The target was an AMP-activated protein kinase glycogen-binding domain-containing protein from bacteria.

Target sequence: MKKSDSNKKKSVEFRLQAEPGKNIFVAGTFNNWNPIKMKQTDKGGGLYTITFHLPPGSHEYKFVVDDDWQIDSKNPETVQNAFGSMNSIVTL

Starting antibody Fv (each chain numbered sequentially; H: marks heavy-chain residues, L: light-chain residues, and no prefix the target's): VH: EVQLVQSGAEVKKPGSSVKVSCKASGGILSNKAVNWVRQAPGQGLEWMGGIILRYGTANYAQKFQGRVTITADESTSTAYMELSSLRSEDTAVYFCARWVKVGGKNAEIWGQGTMVTVSS VL: QSVLTQPPSASGTPGLRVTISCSGSSSNMGGGKVNWYQHLPGTAPKLLIHSNNKRASGVPDRFSGSKSGTSASLAISGLQSEDEADYYCAAASEALQIMVFGGGTKLTVL

Predicted structure:
Amino acid sequence: MKKSDSNKKKSVEFRLQAEPGKNIFVAGTFNNWNPIKMKQTDKGGGLYTITFHLPPGSHEYKFVVDDDWQIDSKNPETVQNAFGSMNSIVTL
Amino acid sequence: EVQLVQSGAEVKKPGSSVKVSCKASGGILSNKAVNWVRQAPGQGLEWMGGIILRYGTANYAQKFQGRVTITADESTSTAYMELSSLRSEDTAVYFCARWVKVGGKNAEIWGQGTMVTVSS
Amino acid sequence: QSVLTQPPSASGTPGLRVTISCSGSSSNMGGGKVNWYQHLPGTAPKLLIHSNNKRASGVPDRFSGSKSGTSASLAISGLQSEDEADYYCAAASEALQIMVFGGGTKLTVL
């Protein structure tokens, strides 16, 4: 049972520091690029988080901040998308 | 200098399929994306779809969903576009395009185009 | 299925500035990035601008792009006769991971 856990979904927390009161979402390969709202978890301090359970492998994503699609500045790993911009990538 | 070389012009009958190739020569491109764009006579540019080579993920314009298949063979640096159930309105020049990074700047290089004529 | 709207034609005077507009919808431009292409008939298109305002490698700085909401603009300063061409905007929808072209603008240099 424990060895099979390495082949199963893993918990991934996405975190973004932004101004309080902004509309903050994450979108990526794991949700077919449909933005999902992130929760402000520090009561007015501007920290937004969300947790996914994702299978092993590479997952591309971007944050959406008030309709601005941007990479995760705290994650140095990026990959070029089909349109000339960069996506953030996490590998589990 | 890297160039994209496409397969030659084709004449096809309605109802058949065409498969256009796009080979990178003169070096390896970043293993990012290949886009396919066409232009019918007297018409504007039309995006058909693209594939991200590293992941094999393809996305298509809704108009072509179900008729177009985009694939790639990284070992030969070649991408393919296959369009099935051809009609006369599919007569067009078909282009491939790939992204590269030169000196920290993005560039997009294009193939020479492949004329596909669909007629009875 | 959104269509990006461009004026079918534009004209400009050598040495001066011309702008070409492109408008779309929230589904294609509101959540996406805009590229601009120059196209001379009989040749392949040439990327000028990507990601709204980033010049592609080798493109002169007299070409610039901007985007605000569902509108985008290509500006060409110091207009030259060789700039006479067709110009296309294209919106890359991040949400759909697709691209759509505008109808194109034929630029005449007078």
């Amino acid at each position: 049972m424990k060895k099979s856990d390495s082949n199963k979904k893993k918990s991934v927390e996405f975190r973004l520091q932004a101004e309080p009161g902004k509309n903050i979402f994450v979108a990526g390969t794991f949700n077919n690029w449909n933005p999902i709202k992130m929760k402000q978890t520090d009561k007015g301090g501007g920290l937004y988080t969300i947790t996914f359970h994702l299978p092993p492998g590479s997952h591309e994503y971007k944050f959406v901040v008030d309709d601005d699609w941007q990479i995760d500045s705290k994650n140095p790993e990026t990959v070029q998308n089909a349109f000339g911009s960069m996506n953030s990538i996490v590998t589990l | 200098e890297v160039q994209l070389v496409q397969s030659g012009a084709e004449v096809k009958k309605p109802g058949s399929s065409v498969k256009v190739s796009c080979k990178a020569s003169g070096g390896i491109l970043s293993n990012k994306a290949v886009n396919w764009v066409r232009q019918a006579p007297g018409q504007g540019l039309e995006w058909m779809g693209g594939i991200i080579l590293r992941y094999g993920t393809a996305n298509y314009a809704q108009k072509f969903q179900g008729r177009v298949t985009i694939t790639a063979d990284e070992s030969t640096s070649t991408a393919y576009m296959e369009l099935s159930s051809l009609r006369s309105e599919d007569t067009a020049v078909y282009f491939c395009a790939r992204w590269v990074k030169v000196g920290g700047k993005n560039a997009e290089i294009w193939g020479q185009g492949t004329m596909v004529t669909v007629s009875s | 299925q959104s269509v990006l709207t461009q004026p079918p034609s534009a004209s400009g005077t050598p040495g001066l500035r011309v702008t070409i507009s492109c408008s779309g919808s929230s589904s294609n431009m509101g959540g996406g990035k805009v590229n601009w292409y120059q196209h001379l008939p009989g040749t392949a298109p040439k990327l000028l601008i990507h990601s709204n305002n980033k010049r592609a490698s080798g493109v002169p700085d007299r070409f610039s792009g901007s985007k605000s909401g569902t509108s985008a603009s290509l500006a060409i300063s110091g207009l030259q006769s060789e700039d006479e061409a067709d110009y296309y905007c294209a919106a890359a929808s991040e949400a759909l991971q697709i691209m759509v072209f505008g109808g194109g603008t034929k630029l005449t240099v007078l």

All structures and binding outcomes below were predictions, with no experimental measurement behind them.

In trial 1, H:N35L (CDR-H1), L:H50G (framework) and L:A92V (CDR-L3) probably left the binder holding the target about as tightly as before. Neither the variant nor the starting design could be placed reliably on the target, so contacts offered no explanation. The starting design remained the reference, the best design so far.

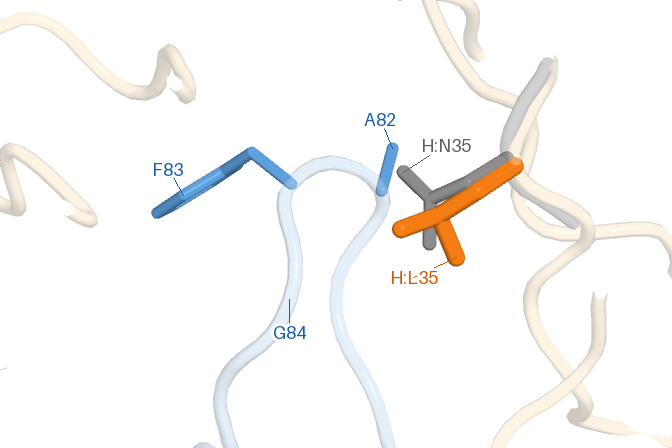
H:N35L near target A82, F83 and G84, with the earlier binder overlaid on the new pose, the old side chain gray, the new one orange and target residues blue. Throughout, dashed lines are the polar contacts of just the one model drawn; some don't hold up in repeat predictions, and the text doesn't count them.

Trial 2 combined H:W99Q (CDR-H3), L:G31Y (CDR-L1) and L:E94M (CDR-L3), and the variant's predicted affinity decreased. The mutations removed an aromatic ring, enlarged a flexible glycine and eliminated a negative charge. Without a trustworthy pose, the loss could not be traced to any of them, and none was kept.

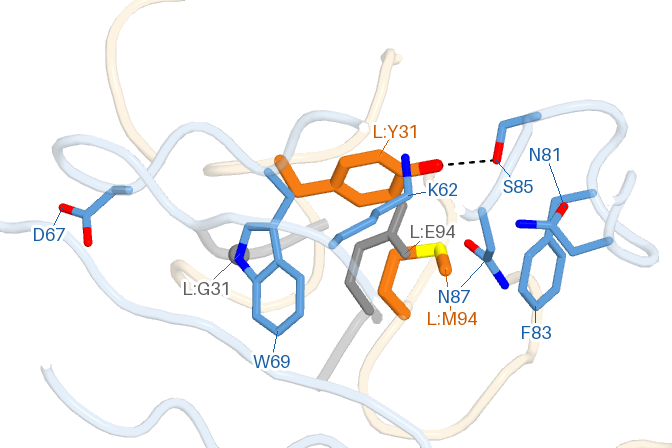
L:E94M and L:G31Y with target residues including K62, D67 and W69.

Within the binder, the trial 3 mutations H:S30R (CDR-H1), L:G31Y and L:E94S lowered the computed affinity. The pose was again unresolved. Both this variant and the previous one carried tyrosine at L:31 and lacked the acid at L:94, which cast suspicion on those changes without separating them. The reference stood.

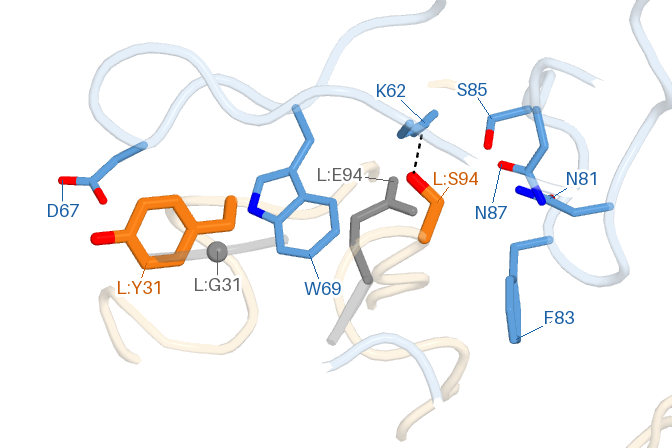
L:E94S and L:G31Y with target residues including K62, W69 and S85.

When L:A92P and L:A95R were introduced into CDR-L3 in trial 4, tighter binding was predicted. A credible pose emerged, with L:P92 resting against target F83 and L:R95 against W69. Proline offers a nonpolar ring, and arginine's long chain and flat charged tip can lie along a tryptophan, so either could have suited its aromatic partner. Both entered the reference.

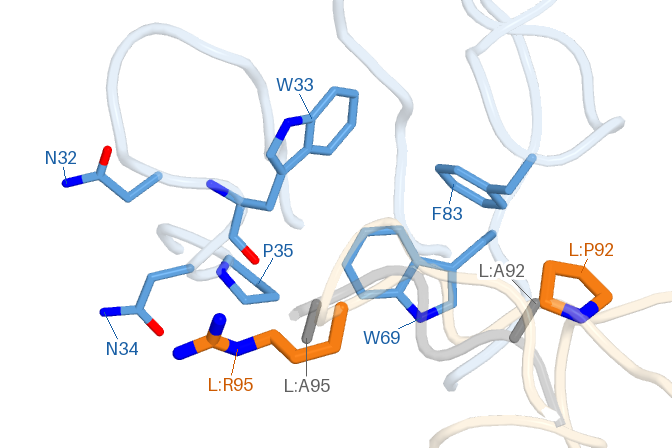
L:A95R and L:A92P with target residues including N34, W69 and F83.

As a variant of the reference, trial 5 (H:A33S in CDR-H1, with L:R95A and L:Q97R in CDR-L3) was predicted to be about equally effective. H:33 exchanged packing against A82 for a hydrogen bond to the N81 backbone. L:A95 only grazed W69, while L:R97 lay against W33 and F83 as the glutamine had. L:G31 also gained a backbone-to-backbone hydrogen bond with W69. Gains and losses may have cancelled, and the mutations were not retained.

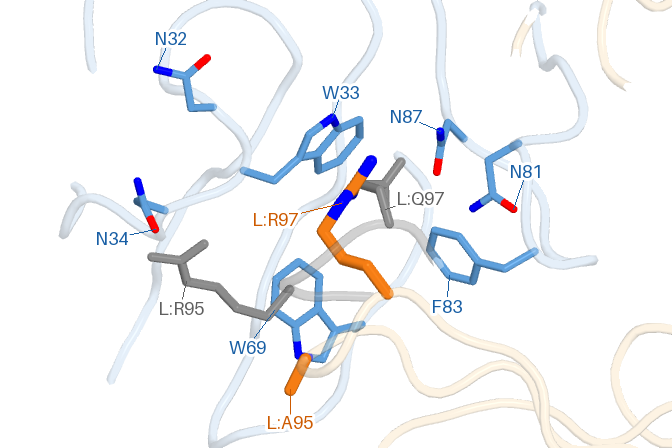
L:Q97R and L:R95A with target residues including W33, W69 and F83.

In trial 6, H:S30R together with H:W99F and H:N106T (both CDR-H3) probably tightened binding. H:W99 had packed against Q80 alone, whereas phenylalanine also reached F83 and G84, suggesting that the smaller ring fitted this stretch better. H:30 and H:106 made no stable contact before or after. Elsewhere, L:G31 formed the backbone hydrogen bond with W69 and L:R95 gained a hydrogen bond to N34, while L:E94 lost one to S85. No mutation was isolated, and all three were carried forward.

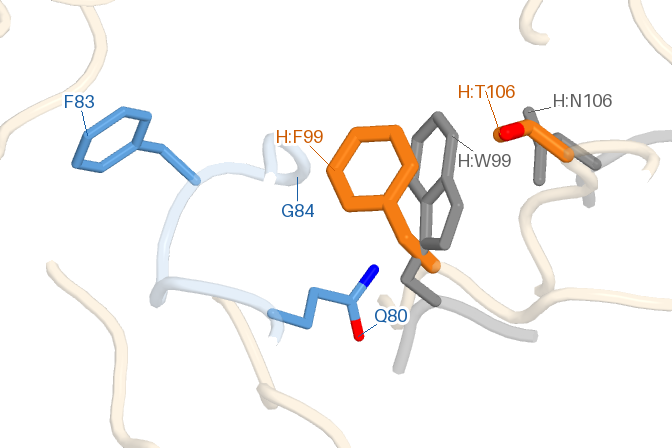
H:W99F and H:N106T with target Q80, F83 and G84.

Trial 7 paired H:V100I (CDR-H3) with L:K33N (CDR-L1), and the variant's predicted affinity was roughly maintained. Isoleucine brushed Q80, where valine had made no lasting contact. At L:33, a glancing contact with D68 gave way to equally faint ones with K62 and S85. Both positions appeared peripheral in this pose, and the reference was unchanged.

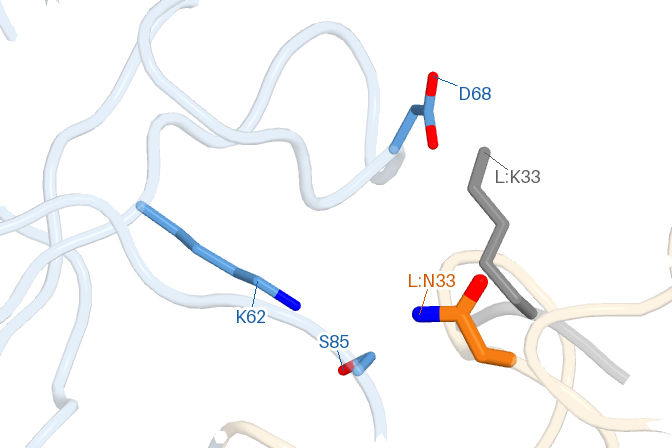
L:K33N with target K62, D68 and S85.

The trial 8 mutations, L:G30L (CDR-L1) and L:I98Y (CDR-L3), sharply reduced the computed affinity. The original residues had only skimmed D67 and F83, respectively, yet the variant had no dependable pose. Those light contacts did not explain so large a loss, although bulkier side chains may have distorted the loops. Both mutations were discarded.

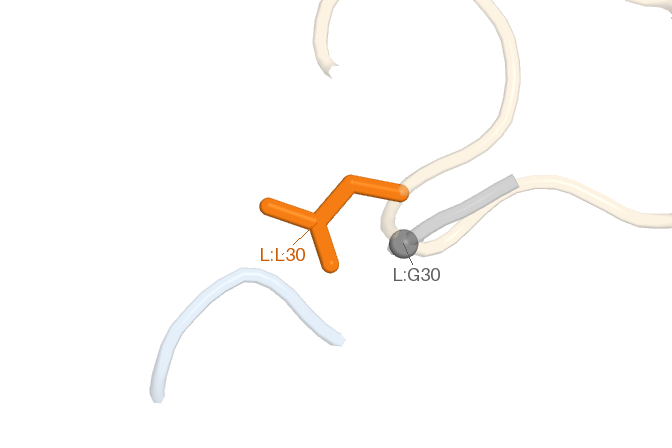
L:G30L, with no target residue close enough to be drawn.

With H:Y55F (CDR-H2) and L:G31S introduced in trial 9, the prediction was looser binding. H:F55 kept the tyrosine's contact with V79 and added S58 and I89, but had no hydroxyl to offer. L:S31 leaned on W69 without the backbone hydrogen bond that glycine had made. Losing that bond may have outweighed the wider packing, and the reference was retained.

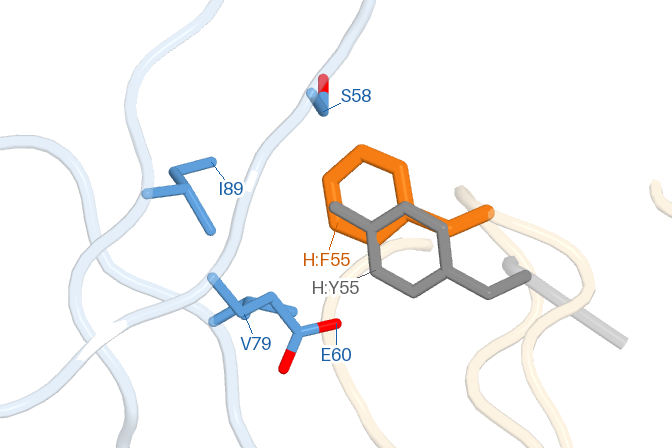
H:Y55F with target S58, E60, V79 and I89.

Relative to the reference, trial 10 (H:R54Q in CDR-H2, L:G31L and L:R95N) was predicted to be a much weaker binder. H:R54 had lightly touched V79 and I89, L:G31 had bonded to the W69 backbone, and L:R95 had hydrogen-bonded to N34 while lying against N34 and W69. No reliable pose remained. Altering both of these partners of W69 at once was a plausible cause, and the variant was dropped.

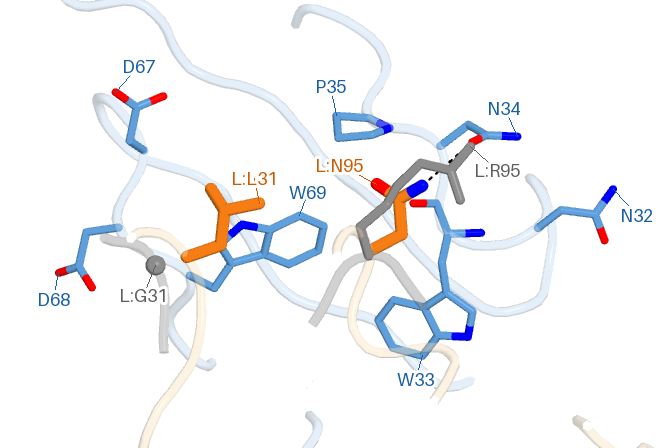
L:R95N and L:G31L with target residues including N34, D67 and W69.

In trial 11, H:I52K (CDR-H2), H:F99Q and L:P92R probably loosened binding greatly. H:I52 had rested on N81 and A82, H:F99 on Q80, F83 and G84, and L:P92 on F83, but the variant could not be docked with confidence. Charged and polar groups had replaced nonpolar ones all around the same uncharged target segment, likely making it costly to bury. None was kept.

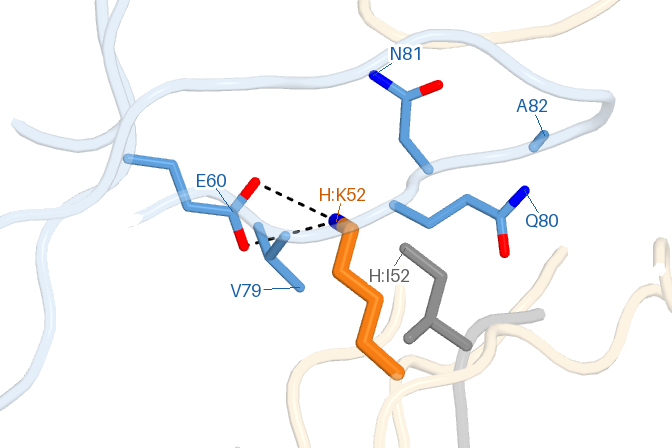
H:I52K with target residues including Q80, N81 and A82.

Trial 12 combined L:G31F with L:I98L, and the variant's predicted affinity fell steeply. With no credible pose, neither the glycine's bond to W69 nor the isoleucine's slight contact with F83 could be confirmed. Phenylalanine was the more drastic change and may have crowded the backbone approach to W69, although leucine could also have contributed. The reference stood.

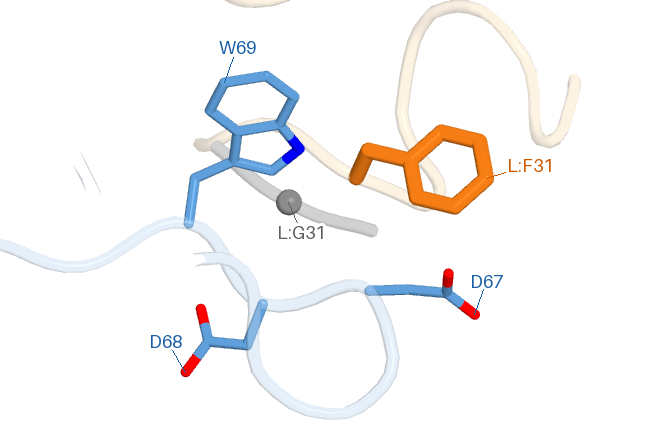
L:G31F with target D67, D68 and W69.

In trial 13, L:G31P and L:P92Q decreased the binder's computed affinity. L:Q92 still met F83, now with a polar side chain, while L:P31 lost the W69 hydrogen bond and merely brushed D67. Proline restricts the backbone and lacks an amide hydrogen, so it was probably a poor substitute for glycine here. Neither mutation was adopted.

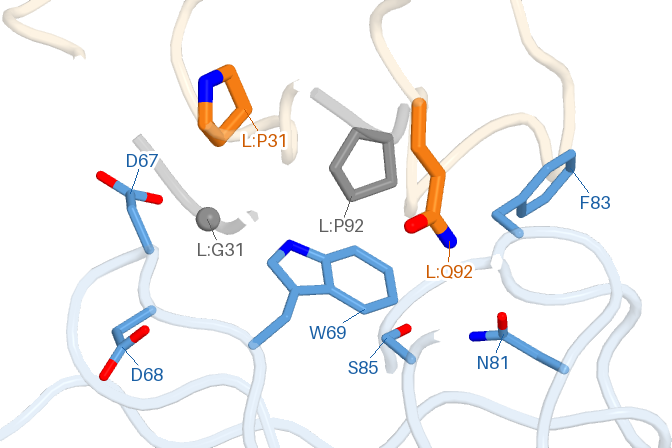
L:P92Q and L:G31P with target residues including D67, W69 and F83.

When H:E108A (CDR-H3) and L:P92A were introduced in trial 14, much tighter binding was predicted. H:108 had no persistent target contact in either form, and the restored L:A92 packed against F83 as proline had. The differences lay elsewhere: H:R54 formed a salt bridge with E60, H:Y55 packed against T29 and H:K101 against M86, while L:G31 lost its bond to W69. Removing the charge or the rigid proline may have let the binder settle differently. Both mutations entered the reference.

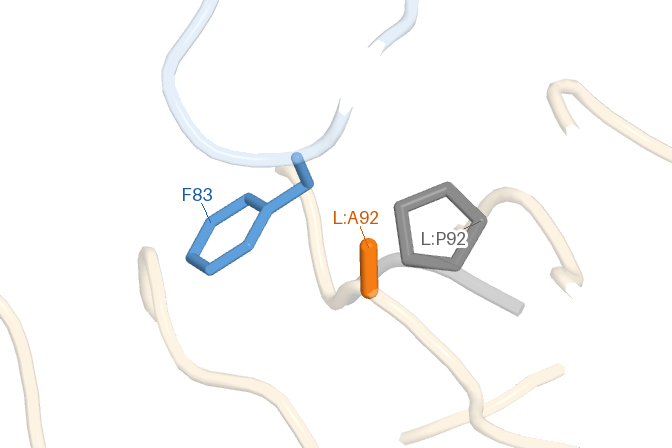
L:P92A with target F83.

As a variant of this reference, trial 15 (H:A33S and L:R95A) was predicted to be a weaker binder. H:S33 lay against A82 as alanine had. L:A95 still reached W69 but lost arginine's packing and hydrogen bond with N34, the likelier source of the decline. The same pair had been tolerated in trial 5, but alongside L:Q97R and before the N34 hydrogen bond had formed. The mutations were not kept.

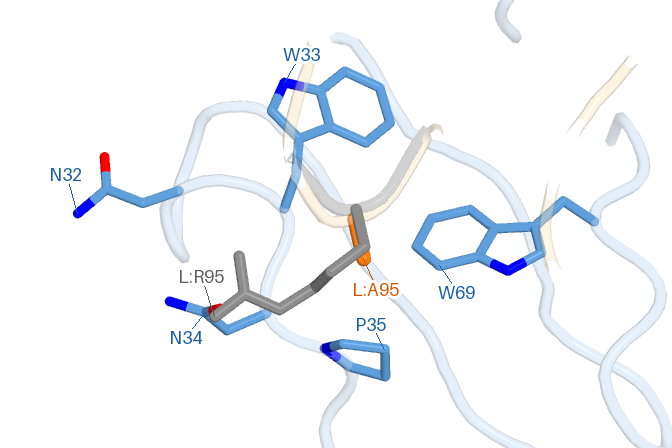
L:R95A with target residues including W33, N34 and W69.

The best design was that of trial 14, which differed from the start by H:S30R, H:W99F, H:N106T, H:E108A and L:A95R. It was predicted to bind far better than the starting design, with moderate confidence in the interface.

Final sequence: VH: EVQLVQSGAEVKKPGSSVKVSCKASGGILRNKAVNWVRQAPGQGLEWMGGIILRYGTANYAQKFQGRVTITADESTSTAYMELSSLRSEDTAVYFCARFVKVGGKTAAIWGQGTMVTVSS VL: QSVLTQPPSASGTPGLRVTISCSGSSSNMGGGKVNWYQHLPGTAPKLLIHSNNKRASGVPDRFSGSKSGTSASLAISGLQSEDEADYYCAAASERLQIMVFGGGTKLTVL

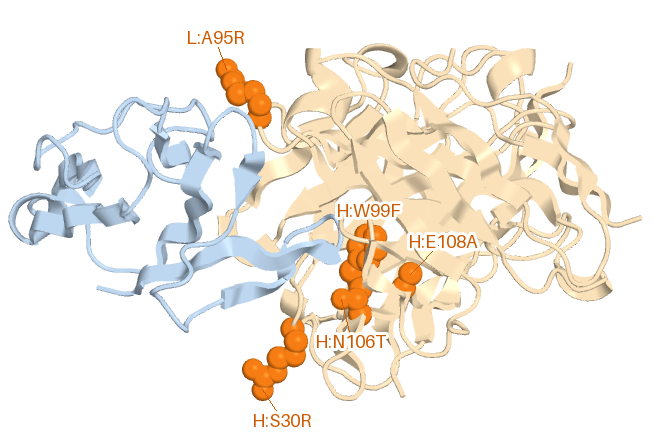
The final complex, with the target pale blue, the binder pale orange and side chains that differ from the start shown as orange spheres.

Overall, the predictions favored a largely nonpolar cradle for target A82, F83 and G84. It comprised phenylalanine at H:99, small alanines at H:33 and L:92, and H:W47, H:I52 and L:M99, with H:N35 and L:N35 hydrogen-bonding to the backbone of A82 and F83, respectively. On one flank, E60 took a salt bridge from H:R54 and a hydrogen bond from H:Y55, while H:K101 and H:T106 engaged Q80. On the other, the long L:R95 spanned N34 and W69, the acidic L:E94 paired with K62, and L:Q97 lay against W33. L:K33 bonded to the W69 backbone but sat close to the like-charged K62.

The predictions disfavored charged or polar replacements at H:52, H:99 and L:92, shortening L:R95 once it bonded to N34, and replacing the CDR-L1 glycines. Every variant altered at L:31 fared worse, although the best design did without that residue's hydrogen bond. Because mutations were always made in combination, these preferences remained inferences.